Designing a nanobody against a MazF toxin

The target is the mRNA-degrading endonuclease toxin of a MazEF toxin-antitoxin module from Actinomycetes: MTKFARGQVWRADVPFNDEPAAGKYRPVVVIGISKFGNDEDGVLLVVPVTSFGDGGSPRNGDVVIDDHSQAGLKGRSWARARRLWGLSPRALDAQKGSTGTVSPEVMSAILTEVEKLF

The starting binder, our first baseline, is a nanobody of 126 residues: DVQLVESGGGLVQAGGSLRLSCAASGFTFSKSIMYWGRQAPGKGREWVSGISFDGGGTAYASSVKGRFTISRDNAKNTLYLQMNNLKPEDTALYYCVKLIIKKPGSSGKLVIKDYWGQGTQVTVSS

In silico complex, binder last:
């Protein structure tokens, strides 16, 4: 039984060289899980989240997170579906844990944009 | 046929450096999620470092952060791992890993599998 689930939002140490919050924990949405044989040895497929508060602006393929409070986000945010990443659970802020979940509608939109990459 | 060919491993003294390369073929590298994994003797497989599609975002296991640098060159279909200040604890078989993402049928959920190369041995002597 994995302790991670699709749609969960976690904070992760994932700097980006083209965004203002480089070097800070950032929200990510879990969209897939690949295991090595247990949860701690697996890899999470994630997309990062950005917001106006981070100096971000929408890009092609971004998905608006309408219910940001359900996701544990402080304000209007976007899932950057085209910046896919494989991360170890060990790159997540375990002290905070999951901050919330995105809605099924947001998750469906994220998956639609991700599928366009393939 | 998907192929991942790791190179650049070897025997090095503690404090030394190595640069690993992974030559990829048989798929569209620029549309692939890549990471480095390793397996030390008698231990399970461990994620070492991941990189975003465009190379603009990177992440590291805490044990290697500040010492290792992942990069990708999508024009050359190559993934890199620069390893500095190597420690005996870094001794492992290092793997280039491709995440395989498949569209499921009626369920709408992504199916995710890993494809691991054959690996390159890194041995760090004390």
């Amino acid at each position: 039984m994995t302790k991670f689930a699709r749609g969960q939002v976690w904070r992760a140490d994932v700097p980006f060289n083209d965004e203002p919050a480089a070097g800070k924990y950032r929200p990510v949405v879990v969209i897939g899980i690949s295991k090595f044989g247990n949860d701690e040895d697996g890899v999470l497929l994630v997309v990062p989240v950005t917001s106006f508060g981070d100096g971000g602006s929408p890009r092609n393929g971004d998905v608006v997170i309408d219910d940001h409070s359900q996701a544990g986000l402080k304000g209007r945010s976007w899932a950057r579906a085209r910046r896919l990443w494989g991360l170890s659970p060990r790159a997540l802020d375990a002290q905070k844990g999951s901050t919330g979940t995105v809605s099924p509608e947001v998750m469906s939109a994220i998956l639609t944009e991700v599928e366009k990459l393939f | 046929d998907v192929q991942l060919v790791e190179s650049g491993g070897g025997l090095v003294q503690a404090g030394g450096s190595l640069r690993l390369s992974c030559a990829a073929s048989g798929f569209t590298f620029s549309k692939s999620i890549m990471y480095w994994g390793r397996q030390a003797p008698g231990k399970g497989r461990e994620w070492v470092s991941g990189i975003s599609f465009d190379g603009g975002g990177t992440a590291y296991a805490s044990s290697v952060k500040g010492r290792f640098t992942i990069s990708r060159d999508n024009a050359k279909n190559t993934l890199y791992l620069q390893m500095n200040n190597l420690k005996p604890e870094d001794t492992a078989l290092y793997y280039c890993v491709k995440l395989i993402i498949k569209k499921p049928g009626s369920s709408g959920k992504l199916v995710i599998k890993d494809y691991w190369g054959q690996g390159t041995q890194v041995t760090v002597s004390s």

Residues are numbered sequentially along each chain, not by an antibody scheme. Every structure and binding outcome here is a computed prediction, and none comes from an experiment.

The site is largely hydrophobic. The binder's CDR1 lies against target F36, V43, L84 and W85, while CDR2 meets W85, L117 and F118. CDR3 reaches target I31, L45, L111 and F118. The framework joins in, with binder W47 on target L87 and binder W116 on target F36. Salt bridges link binder D54 and K65 to target R83 and D13, respectively.

Trial 1 makes the edit L110A in CDR3, and predicted affinity holds steady. Leucine rests on target I31 and L111. Alanine gives up that packing and shows a backbone hydrogen bond to target R6, while binder K103 leaves target E115. The lost contacts appear dispensable or compensated, but without a gain the baseline stays.

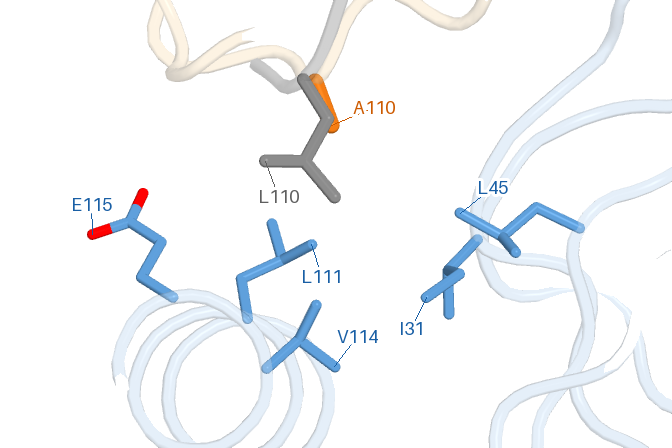
L110A near target I31, L111 and E115, with the old side chain in gray, the new one in orange and target residues in blue. In every panel, a dashed line is a polar contact in that particular model; a bond that most other predictions lack is treated as absent in the text.

Trial 2, G57N in CDR2, is predicted to be harmless but no improvement. Glycine only grazes target P15 and W85, whereas asparagine hydrogen bonds to the P15 backbone and leans on W85. The cost of taking an amide out of water may cancel these gains. The edit is not kept.

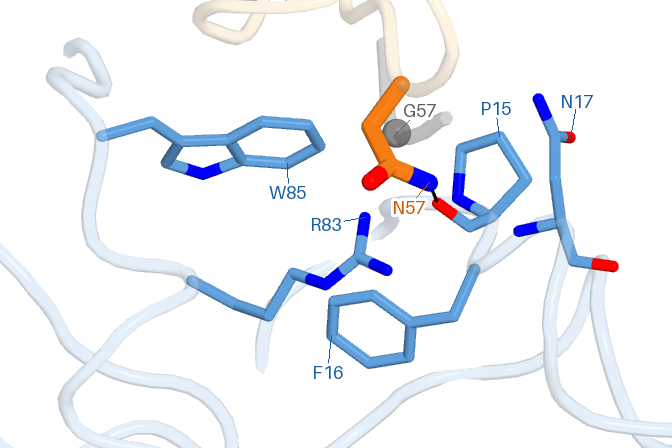
G57N beside target P15, R83 and W85.

Trial 3 tries V111T/D114E in CDR3, leaving predicted affinity about level and the baseline unchanged. Neither residue at binder position 111 engages the target consistently. The longer glutamate reaches target F36, which aspartate only brushes, but binder Y35 loses its contact with that ring. One contact may simply be replacing another.

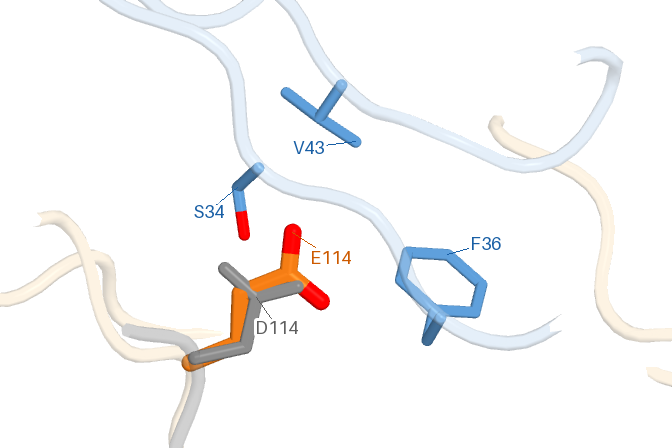
D114E beside target S34, F36 and V43.

With G50E/G56S in CDR2, trial 4, predicted affinity falls sharply. In the baseline, binder G50 just reaches target G86, and binder G56 skims target F16 and N17. The variant cannot be placed reliably, so it has no contacts to interpret. Crowding or a buried charge is plausible, but either edit could be responsible.

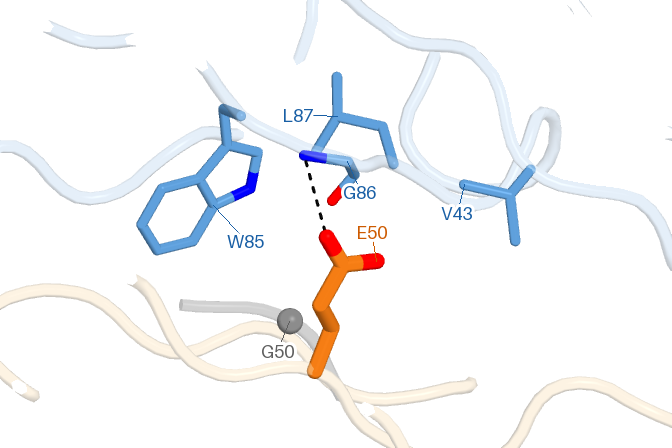
G50E near target V43, W85, G86 and L87.

Trial 5, L99E/L110F in CDR3, is predicted to be harmful. Binder L99 lightly touches target V43, L45 and G86, and glutamate stays near V43 without finding a salt bridge. Phenylalanine keeps target L111 and trades I31 for V114 and E115. A charge beside hydrophobic surface is a likely cost, although the larger ring may also contribute.

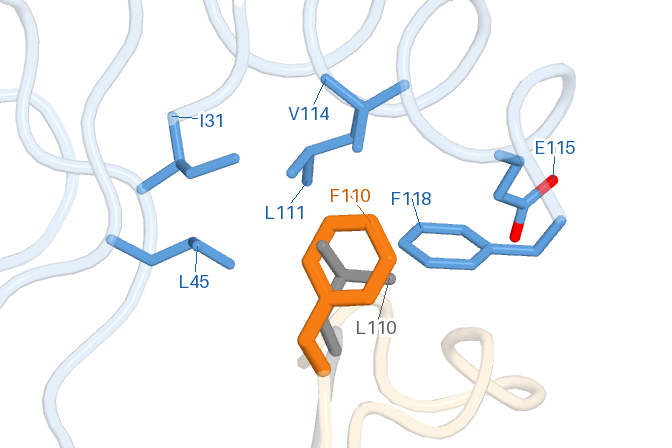
L110F among target I31, L111, V114 and E115.

Trial 6 combines CDR1 and CDR3 edits in Y35S/D114E, and predicted affinity falls. Tyrosine spans target F36 and V43, but serine retains only F36. Glutamate lies against target F36 and hydrogen bonds to the backbone there and at G37. Since D114E is tolerated in trial 3, losing the tyrosine ring is the likelier cause.

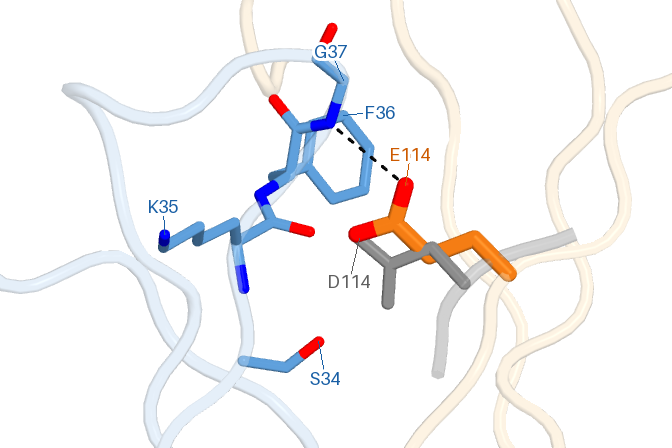
D114E alongside target S34, K35, F36 and G37.

Trial 7 is A59F in CDR2, which is predicted to be very harmful. Alanine sits just within reach of target D13, V14, W85 and L87. With phenylalanine, no dependable bound arrangement emerges. The space probably accommodates a methyl group but not a rigid ring.

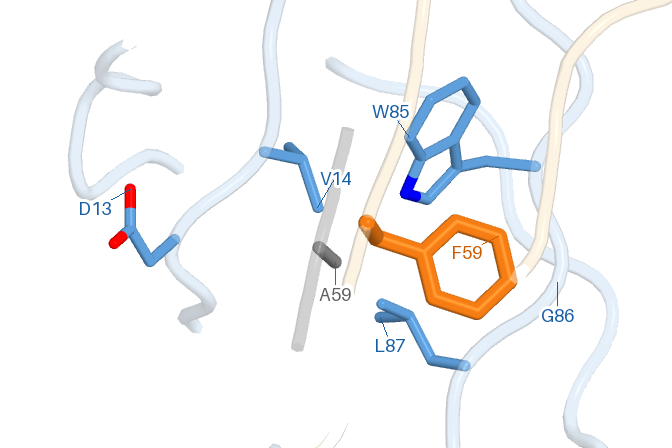
A59F among target D13, V14, W85 and L87.

In trial 8, I101F in CDR3 makes little difference to predicted affinity. Isoleucine touches target L45 and F118, while phenylalanine keeps only F118. Contact between the rings may make up for the loss. The starting design remains the baseline.

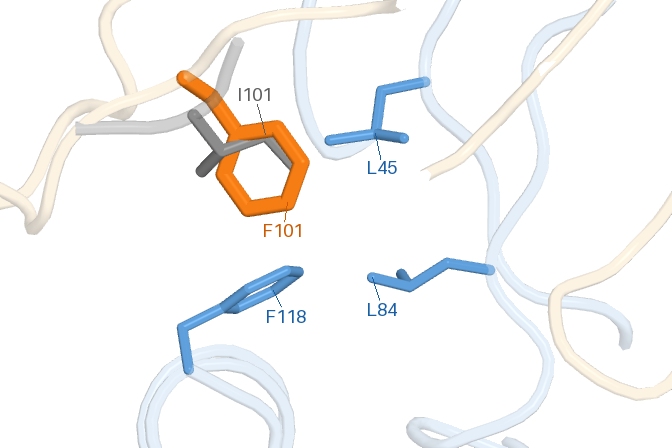
I101F near target L45, L84 and F118.

Trial 9 makes F53L/I101M, and predicted affinity rises. In CDR2, phenylalanine lies on target L117 and F118. Leucine keeps L117 and engages target L84 through both packing and a hydrogen bond between backbones. Methionine retains target L45 and F118 and adds V114, while binder S52 and D54 settle against target R83. Aliphatic side chains may fit this hydrophobic patch better, though the credit belongs to the pair. Both edits enter the baseline.

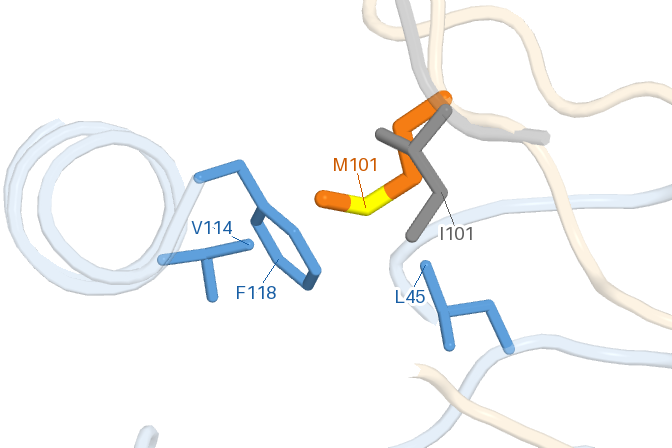
I101M near target L45, V114 and F118.

Trial 10, I33V in CDR1, is predicted to be helpful and is carried forward. Valine preserves the contacts with target L84 and W85 and, despite being smaller, adds L45. Binder L110 gains target F118, while the recent packing against target R83 is lost. Trimming one carbon may let the surfaces seat more closely.

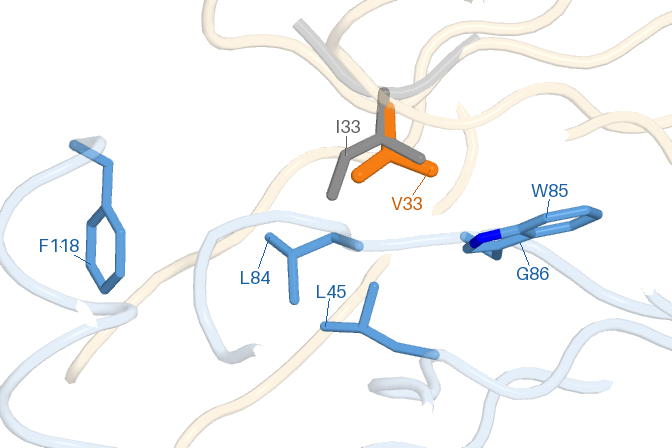
I33V among target L45, L84 and W85.

Trial 11 tests A59M/D114M, and predicted affinity falls steeply. Binder A59 now rests on target W85, and methionine extends to A12, D13, V14, L87 and A91 as well. Binder M114 spreads over target S34, K35, F36 and V43, where aspartate makes scant contact. The added contacts do not explain the loss, though trial 7 suggests that bulk at position 59 is costly.

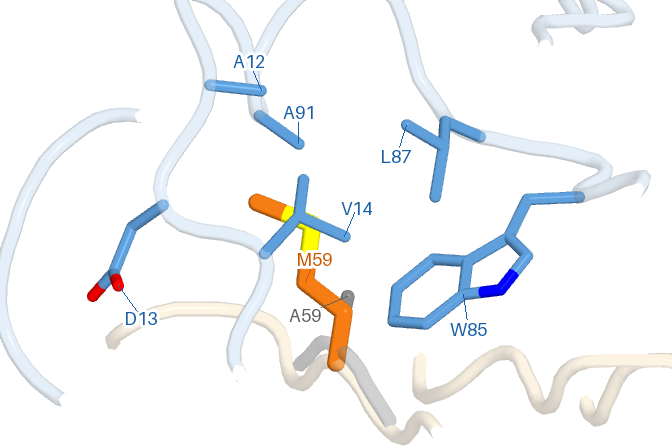
A59M among target A12, D13, V14, W85, L87 and A91.

With G57I/D114N in trial 12, predicted affinity rises, and the pair joins the baseline. Isoleucine nestles against target P48, R83 and W85, where glycine offers little. Asparagine turns a glancing contact with target S34 into a hydrogen bond. Elsewhere, binder E46 gains target D41, and binder G56 loses a backbone hydrogen bond to target N17. The benefit could come from filling nonpolar space, from the new hydrogen bond, or from both.

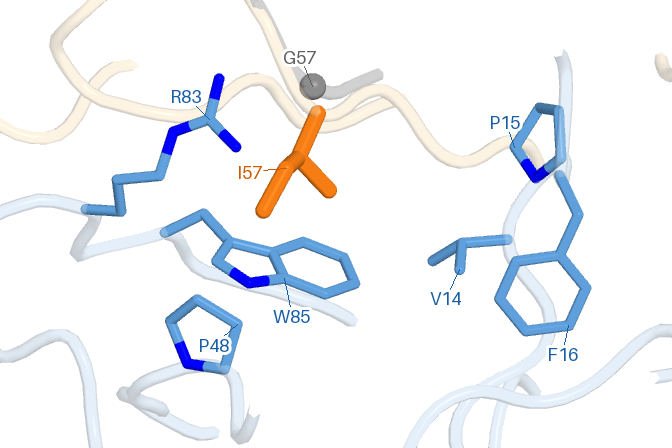
G57I near target P15, P48, R83 and W85.

Trial 13, Y35R/I57V, is predicted to be severely harmful. Arginine puts a charge where tyrosine covers target F36 and V43, and valine shortens the side chain facing target P48, R83 and W85. The variant's placement is too uncertain to read contacts from. Together with trial 6, this suggests a need for the tyrosine, but neither trial isolates it.

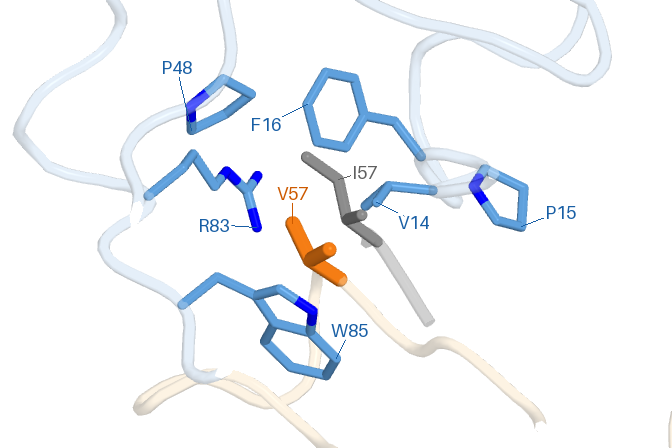
I57V near target P48, R83 and W85.

Trial 14 introduces L53D/N114F, and predicted affinity falls a long way. Aspartate abandons target L84 and L117 for a salt bridge with R83. Phenylalanine replaces the hydrogen bond to target S34 with packing across S34, K35, F36 and V43. The binder shifts, so that its V33 loses target L45 and L84 and its Y35 loses target F36. The new contacts apparently cannot repay this disruption of the hydrophobic center.

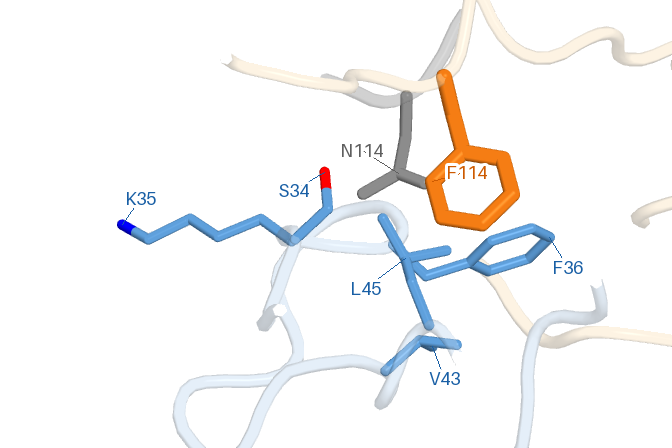
N114F beside target S34, K35, F36 and V43.

Trial 15, S52Y/G56E in CDR2, is predicted to be strongly harmful. In the baseline, binder S52 sits against target W85, and binder G56 lies at the edge of target R83. Glutamate might seem a natural partner for that arginine, yet the variant yields no trustworthy complex. Either larger side chain may crowd the site, or the loop may need glycine's flexibility.

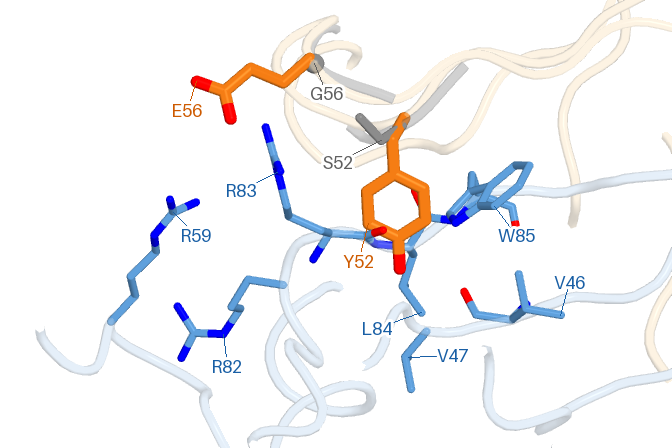
S52Y/G56E laid onto the baseline's pose, near target R82, R83, L84 and W85.

The best design is the baseline set in trial 12. It carries I33V/F53L/G57I/I101M/D114N, its interface is modelled with confidence, and its predicted affinity is far above that of the start.

Its sequence is: DVQLVESGGGLVQAGGSLRLSCAASGFTFSKSVMYWGRQAPGKGREWVSGISLDGGITAYASSVKGRFTISRDNAKNTLYLQMNNLKPEDTALYYCVKLIMKKPGSSGKLVIKNYWGQGTQVTVSS

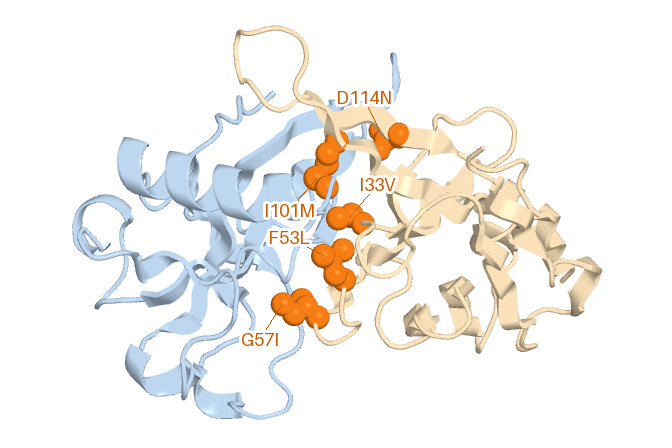
The whole final complex, with the target in pale blue, the binder in pale orange and side chains that differ from the start as orange spheres.

The predictions favor a binder that covers target L45, L84, W85, L117 and F118 with aliphatic side chains of moderate size: valine at 33, leucine at 53, isoleucine at 57 and methionine at 101. They also favor tyrosine at 35 against target F36 and V43, and asparagine at 114 bonded to target S34. Of the retained edits, only I33V is tested alone. Binder W47, I112 and W116 and the salt bridges from D54 and K65 also carry the modelled interface, though no trial varies them, while position 110 tolerates alanine.

The clearest thing to avoid is bulk at binder position 59. Paired edits also argue for keeping positions 50, 52 and 56 small, and for keeping charge away from 35, 53 and 99, which face hydrophobic surface. On this target, predicted affinity appears to depend more on how well a side chain fits than on how much it touches.